Our target is a ubiquitin-like domain-containing protein from Strongyloidea.

Here is its sequence: MQELNTLDWAVHIEENGIQMYGIFCGFNGGADVARFVMNRMVYEVFKDRPITRSMTVQEVKDALLAKFRTVDLRYLQTIDDDLTERLILMDDPVNNADRISTLNAKIRKGTTVFVVLKVDRDLYVLNCGTSLPLEVWLYKLIVRLFD

And here is the minibinder we start from: RVVRYQVRPGRDRDGRRRRARLTPALLALLADFFRENSDGVEEDADDDGGFLFVFRIDPENEPEVEAALLALVRAA

Predicted starting complex, target first:
């Protein structure tokens, strides 16, 4: 197995005949962002208009993409006050330099998203952001399965 | 049932997060593989390199796929 030295949070959930595997790697100190996004993706897949085994492949694809965009929006909502404060403080950046620096450090945090949803024999692989170990792992899985 | 794991982030010597690009050759191989073995390949419109693959598993491969996915999330 490749070294996955950028992982912050991973999850495996089986519920209602659906399995979700998630890996979330924070960047710029974003372990808490990764945890938020992980927990919100779980909620979106299983609780809010949940993905079900009765959905078609196209319905699952469309839902998964829409839910991912919702998670991104919900994260941005959590930092909206920080974004507003930074905008105000930038009117006098010399006197506010330390506070602006603290806000910038928080605002620049983020996470990658690697989610696999298994619905019966259909596997939906969502990847947003780049992590070479995860991409190499996926390549090696494909090669092993279809040699 | 819910199982959650926390892993430590990896960093290079100066604290930067490791970033690597999927090579054009590897990306083409992955896209061809998923196109041949799935309902389709769909990329996110964003410029962050996101993608969505759909892949249908042959029944004889299902245990190995599940084991590989479990091993991946438990690597921490």
């Amino acid at each position: 197995m490749q070294e996955l030295n950028t992982l912050d949070w991973a999850v495996h959930i089986e519920e209602n005949g659906i399995q979700m595997y998630g890996i979330f790697c924070g960047f710029n100190g974003g372990a808490d962002v990764a945890r938020f996004v992980m927990n919100r993706m779980v909620y979106e897949v299983f609780k809010d208009r949940p993905i079900t085994r009765s959905m078609t492949v196209q319905e699952v694809k469309d839902a998964l993409l829409a839910k991912f965009r919702t998670v991104d929006l919900r994260y941005l909502q959590t930092i909206d006050d920080d974004l507003t404060e930074r905008l105000i403080l930038m009117d006098d950046p010399v006197n506010n330099a330390d506070r602006i620096s603290t806000l910038n450090a928080k605002i620049r945090k983020g996470t990658t998203v690697f989610v696999v949803l298994k619905v019966d024999r259909d596997l939906y692989v969502l990847n947003c952001g780049t992590s070479l170990p995860l991409e190499v792992w996926l390549y090696k899985l494909i090669v092993r399965l279809f040699d | 049932r819910v199982v959650r794991y926390q892993v430590r982030p990896g960093r290079d010597r100066d604290g930067r997060r490791r970033r690597a690009r999927l090579t054009p050759a590897l990306l083409a191989l992955l896209a061809d593989f998923f196109r041949e073995n799935s309902d389709g390949v769909e990329e996110d419109a964003d410029d962050d390199g996101g993608f969505l693959f759909v892949f249908r598993i042959d029944p004889e491969n299902e245990p190995e796929v599940e084991a590989a996915l479990l091993a991946l999330v438990r690597a921490a």

Every structure and every change in binding that follows is a computed prediction, not a measurement.

## Mutant 1: I57R, P59N

We begin with I57R and P59N. The binder's I57, on strand 3, rests against target K118, R121 and L123 and pairs its backbone with R121, which the binder's P59 also touches. With these replacements, the modelled complex seems far more loosely bound. No reliable pose emerges. An arginine beside two positive target residues may be repelled, though we cannot separate the two changes. The starting sequence remains our working design.

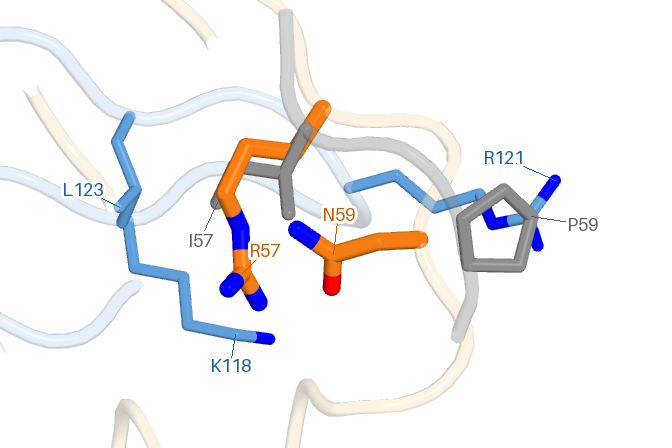
I57R and P59N, with old side chains in gray, new ones in orange, and target K118, R121 and L123 in blue. These views use one predicted model apiece and draw its polar contacts as dashes; the text counts only contacts that most of the models share.

## Mutant 2: D58W

Now take D58W, at a loop residue that only grazes target R121. Engineered into the working design, it is predicted to preserve binding. The pose shifts, but tryptophan also just grazes R121, so its bulk probably goes unused. We keep the aspartate.

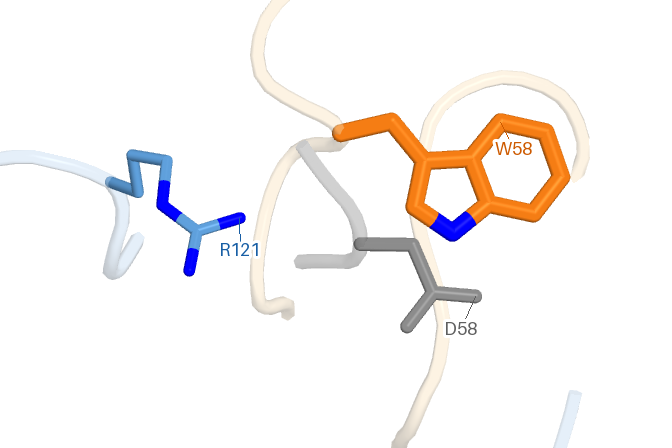
D58W beside target R121.

## Mutant 3: V2I, L30R, L52Y

Here we combine V2I, L30R and L52Y. In the binder, V2 has no steady partner, L30 brushes target I142, and L52 nestles among target K61, L65, Y124, V125 and L126. For this variant, the interface is predicted to bind worse, and we drop it. Without a trustworthy pose, we can only suspect a cause, such as placing a charge at hydrophobic position 30.

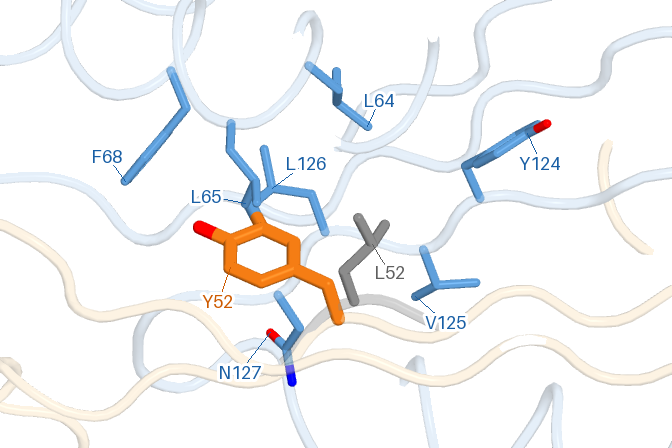
L52Y among target L64, L65, F68 and Y124 through N127.

## Mutant 4: A20V

A20V enlarges a loop alanine that skims target T130, L132 and E135. With it, the computed complex seems just as tightly bound. Valine settles against target L132 in a shifted pose, apparently too small a gain to matter, and we leave it behind.

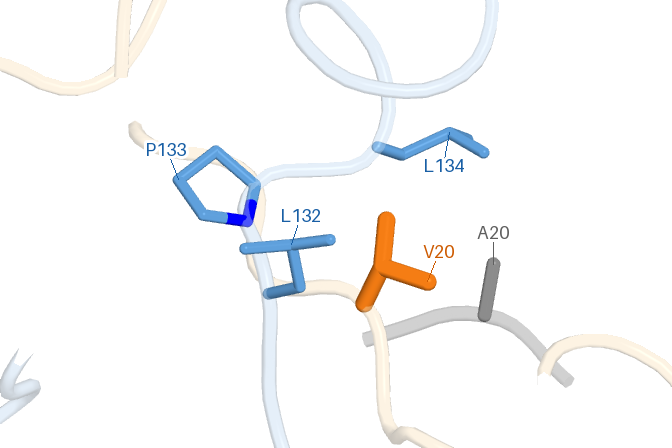
A20V near target L132, P133 and L134, with the old binder laid onto the new pose.

## Mutant 5: L30Y

L30Y puts a ring on helix 1, where leucine hardly reaches target I142. Built into the working design, it leaves predicted binding about the same. The pose adjusts and tyrosine lies against target L138 and I142. There seems to be room for a ring but little reward, so leucine stays.

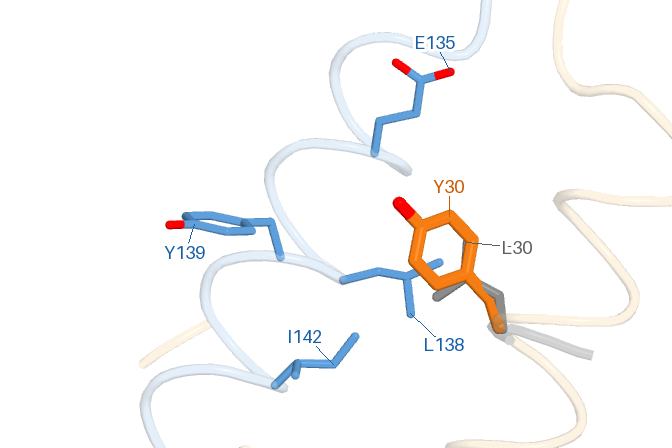
L30Y with target E135, L138, Y139 and I142.

## Mutant 6: P59R

P59R replaces the helix 2 proline that leans on target R121. This variant is expected to bind no differently, and we pass it over. The new arginine sits near R121's like charge, while the binder's E62 gains contact with R121, perhaps compensating. This tolerance hints that I57R was the larger problem in mutant 1.

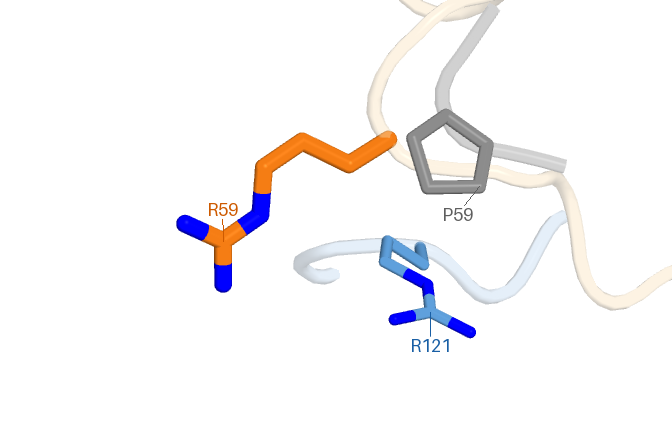
P59R next to target R121.

## Mutant 7: V7N, L52Y, L69V

Next come V7N, L52Y and L69V. The binder's V7 grazes target W9, L52 occupies its pocket by target K61 and L65, and L69 meets target Y21, V116 and W137. With all three, the modelled complex seems as tightly bound as before.

Asparagine makes only glancing contact, tyrosine holds target K61 and L65 but loses Y124 through L126, and valine loses W137. The shifted binder picks up target I23 and F114, which may offset those losses. We keep none of these, but L52Y is evidently tolerable in some company.

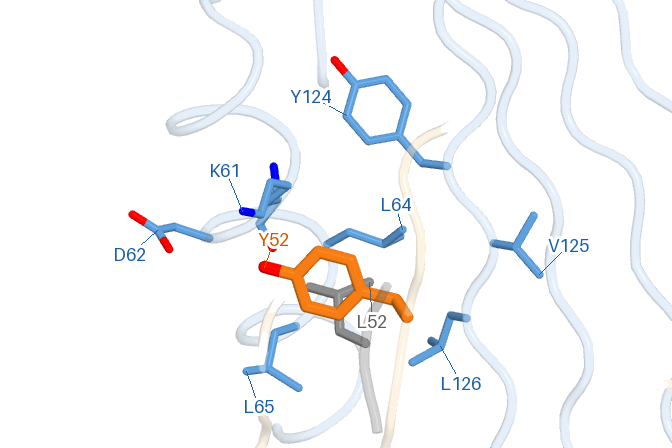
L52Y amid target K61, L65, Y124, V125 and L126.

## Mutant 8: A20R, G50Q, D58S

A20R, G50Q and D58S all change lightly engaged residues: alanine near target L132, the strand 3 glycine near target N127 and C128, and aspartate near target R121. Engineered into the working design, they tighten predicted binding, and we carry all three forward.

Glutamine now lies against target F68 and C128, while arginine has no steady partner and serine still just brushes R121. Giving position 50 a side chain plausibly fills empty space, although no mutant isolates it. The pose also moves, bringing binder L22, L27 and F34 onto target I23, F114 and V125, respectively.

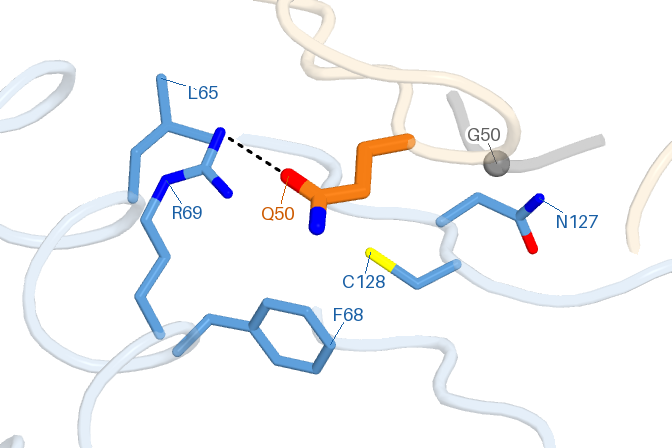
G50Q with target L65, F68, R69, N127 and C128.

## Mutant 9: V7S

V7S alters a strand 1 residue whose backbone now hydrogen-bonds to that of target D8. For this variant, the interface is predicted to bind better. Yet in the shifted pose, serine only skims target T6, L7 and D8, so the contacts do not explain the gain. V7S joins the working design.

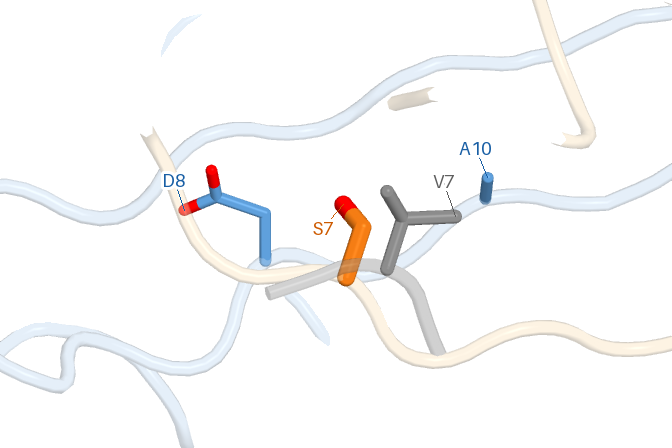
V7S beside target D8 and A10.

## Mutant 10: E42G, E66N, A75E

Consider E42G, E66N and A75E. The binder's E42 grazes target K61, E66 forms a salt bridge with target K118 and a hydrogen bond with Q19, and A75 touches target W137. With these replacements, the computed complex seems more loosely bound, so we discard them.

Glycine stays marginal, asparagine scarcely reaches K118, and the new glutamate pairs with target K140. Losing the K118 bridge is a likely cost, though glycine could also weaken the binder's strand 2.

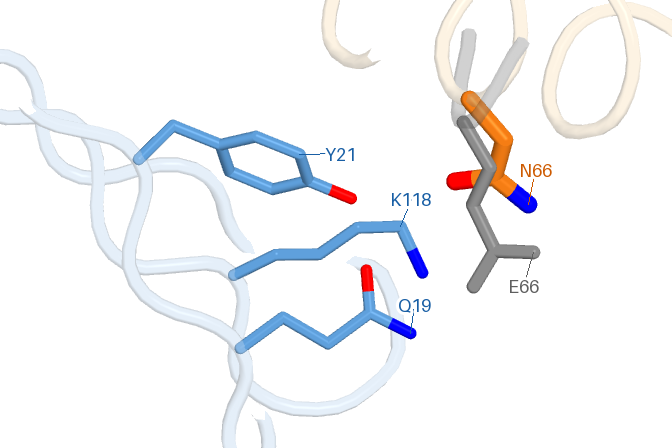
E66N with target Q19, Y21 and K118.

## Mutant 11: R17M, F51L

R17M changes a loop residue with no lasting contact, and F51L changes one that both rests on target N127 and pairs with its backbone. Introduced together, they are predicted to preserve binding. Leucine loses the packing but retains the hydrogen bond, suggesting that the backbone matters more here than the ring. Neither is kept.

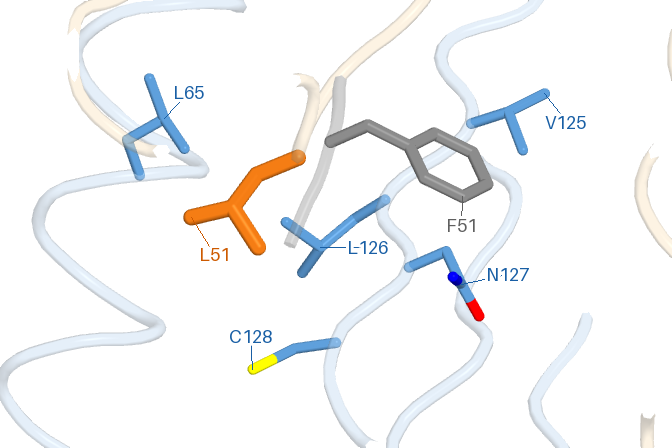
F51L near target L65 and V125 through C128.

## Mutant 12: D46F, L52F, F53M

Now we have D46F, L52F and F53M. The binder's D46 has no steady partner, L52 sits between the target's K61 helix and Y124 strand, and F53 pairs backbones with target V125. For this variant, the modelled interface binds better, and we adopt all three.

Binder F52 keeps the leucine's partners and adds target L64, while M53 retains the backbone bond and F46 brushes target K140 and L141. Phenylalanine may fill this greasy pocket more fully, without tyrosine's hydroxyl to accommodate. But the pose shifts and binder D44 gains a salt bridge to target K61, so the credit stays shared.

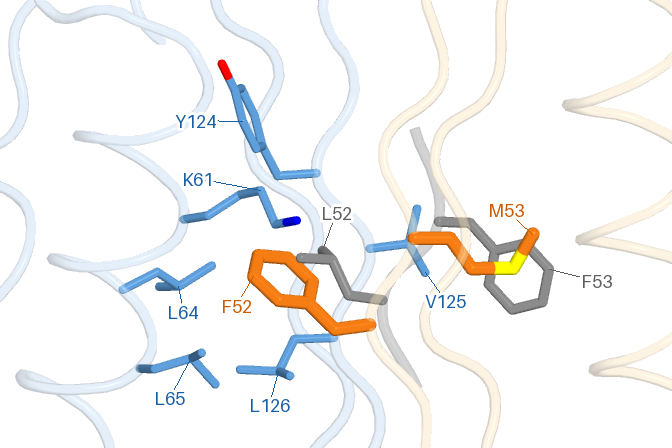
L52F and F53M with target K61, L64, L65 and Y124 through L126, the old binder overlaid on the new pose.

## Mutant 13: L27K, A31I

L27K and A31I both lie on helix 1, where the leucine contacts target F114 and N127 and the alanine touches nothing consistently. With this pair, the predicted complex seems more tightly bound, and both enter the working design.

Lysine keeps those contacts and adds a hydrogen bond to N127, as suits a long hydrocarbon stem with a polar tip. Isoleucine just reaches target V125, and binder L30 gains target F114. Either replacement may be responsible, and the gain comes despite some lost contacts, including binder E66's hydrogen bond to target Q19.

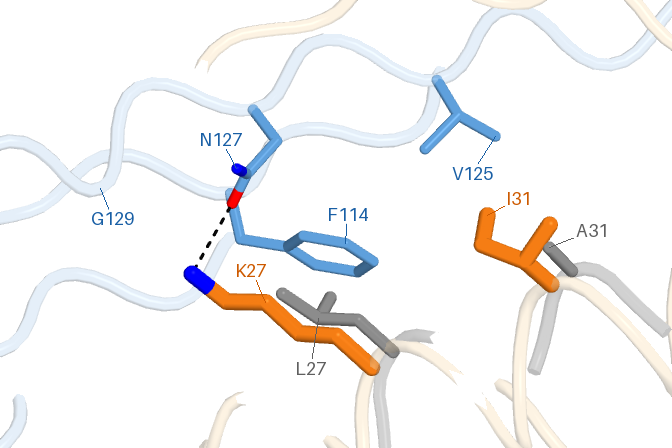
L27K and A31I with target F114, V125, N127 and G129.

## Mutant 14: R1S, V2R, V3T

R1S, V2R and V3T rewrite the binder's first residues, which respectively form a salt bridge with target E14, lean on I13 and pair backbones with H12. Engineered into the working design, they leave predicted binding about level. The new residues only skim target I13 through E15, and binder Y5 loses its pairing with target A10. This end of the chain probably contributes little, and we leave it as it was.

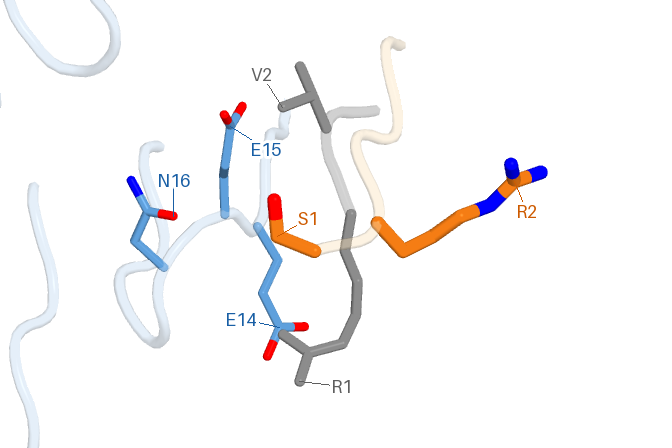
V2R and R1S near target E14, E15 and N16, with the old binder superimposed on the new pose.

## Mutant 15: E42S

E42S removes a strand 2 glutamate that now forms a salt bridge with target K61. The variant is expected to bind no differently. Serine hydrogen-bonds to the same lysine, so a neutral polar partner seems sufficient. We stay with glutamate.

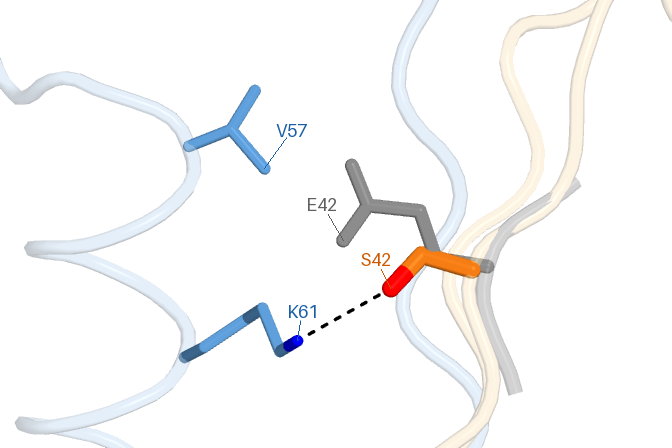
E42S beside target V57 and K61.

## Mutant 16: F51A, L70E, A76V

Take F51A, L70E and A76V. The binder's F51 lies on target N127, L70 on target H12 and Y21, and A76 on target I23. With these changes, the modelled complex seems more loosely bound, and we set them aside.

Alanine keeps only the backbone bond, glutamate loses Y21, and valine adds target D8 and A10. Since mutant 11 shed the same packing at position 51 without penalty, a charge at position 70 is a reasonable suspect. However, binder G49 also loses its hydrogen bond to N127.

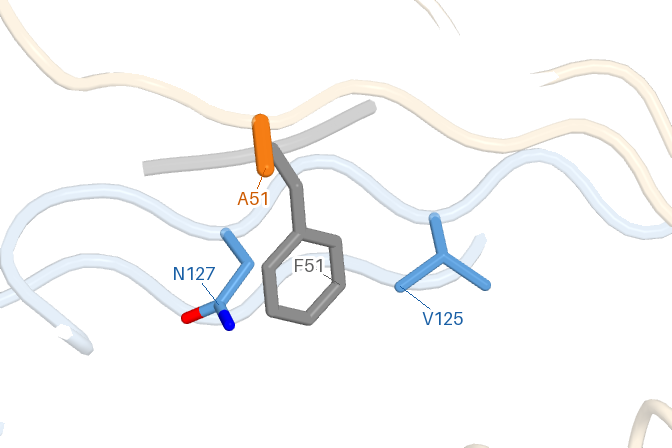
F51A with target V125 and N127.

## Mutant 17: L30F, R56Q, E62R

Here are L30F, R56Q and E62R. The binder's L30 touches target F114, while its R56 and E62 form salt bridges with target D122 and K118, respectively, and both contact R121. Placed in the working design, these replacements greatly loosen predicted binding, and none is kept.

Phenylalanine finds no steady partner, glutamine only brushes R121 and D122, and arginine grazes target D120. Both bridges are gone, and reversing a charge beside K118 and R121 is plausibly costly, though we cannot apportion the damage.

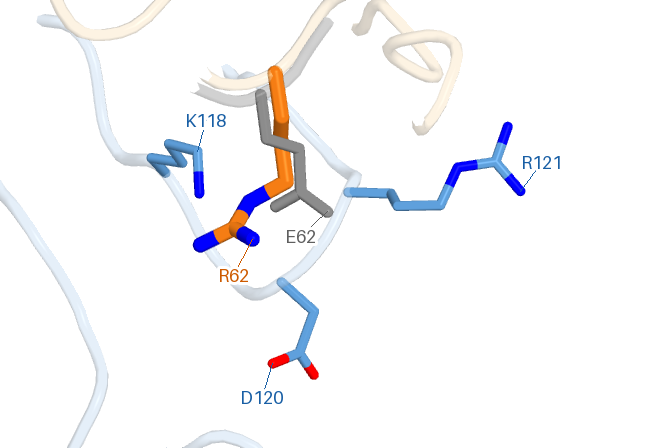
E62R near target K118, D120 and R121.

## Mutant 18: Q6F, F51P, A76V

Q6F, F51P and A76V change residues resting on target W9, N127 and I23, respectively. For this variant, the computed interface binds worse, so the working design stands.

Phenylalanine pairs with target A10 in place of binder Y5, suggesting that strand 1 slips by one residue. Proline keeps a backbone bond to N127 but loses the packing, and valine stays on I23. The slip or proline's poor fit in a strand could be responsible. Nor can we clear A76V, which also appears in mutant 16.

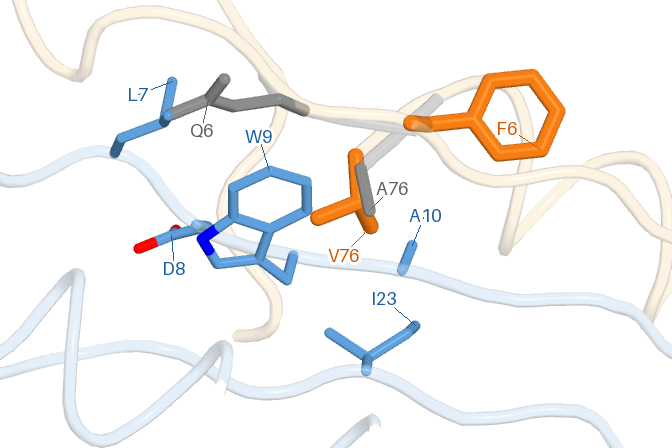
Q6F and A76V with target L7 through A10 and I23.

## Mutant 19: R8I, R56W, E66Y

Now consider R8I, R56W and E66Y. The binder's R8 grazes target L7, while R56 and E66 hold their salt bridges to target D122 and K118. With these replacements, the predicted complex seems far more loosely bound, and we discard them.

The binder adopts a different pose. Isoleucine meets target L134, tryptophan lies on target V57, D122 and Y124 with a hydrogen bond to D122, and tyrosine moves to target I142 and F146. The lost charge pairs probably helped position the binder.

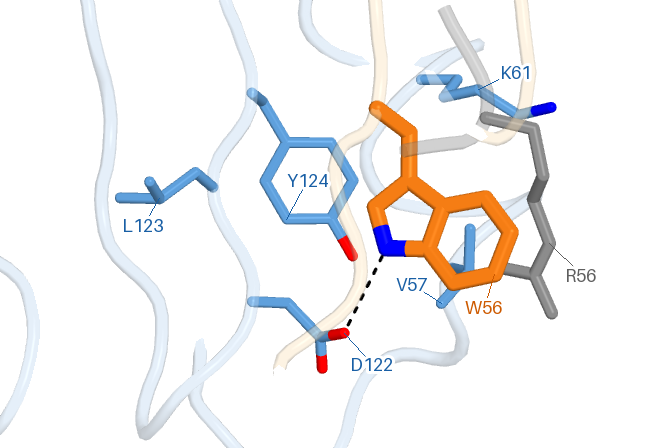
R56W with target V57, K61 and D122 through Y124, the old binder laid onto the new pose.

## What this target wants

Our best design is mutant 13, which carries V7S, A20R, L27K, A31I, D46F, G50Q, L52F, F53M and D58S. It has a confidently modelled interface and is predicted to bind far better than the start.

Here is its sequence: RVVRYQSRPGRDRDGRRRRRRLTPALKALLIDFFRENSDGVEEDAFDDGQFFMVFRISPENEPEVEAALLALVRAA

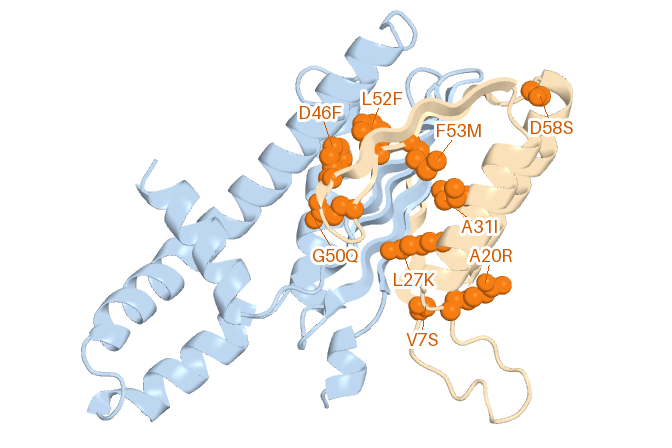
The whole final complex, with the target pale blue, the binder pale orange, and side chains that differ from the start as orange spheres.

The predictions favor a binder whose strand 3 pairs with the target's backbone, through binder positions 51, 53, 55 and 57 against target N127, V125, L123 and R121. They favor a large hydrophobic side chain at 52, in the pocket beside target L64 and L65, and nonpolar ones at 55 and 57. Glutamine at 50 and lysine at 27 extend this patch, though each arrived with other replacements. Serine at 7 is the only gain isolated by a single change, and its cause is unclear.

Around that strand, the models favor complementary charges: glutamates at binder 62 and 66 for target K118, arginine at 56 for target D122, and an acidic or polar residue at 42 for target K61. Hydrophobic residues at binder 69, 70, 72 and 73 cover target Y21, I23 and V116.

The warnings are inferences from combined replacements. The predictions disfavor giving up the salt bridges to target K118 and D122, putting charges at the binder's hydrophobic positions 30, 57 and 70, and placing proline or glycine within its strands.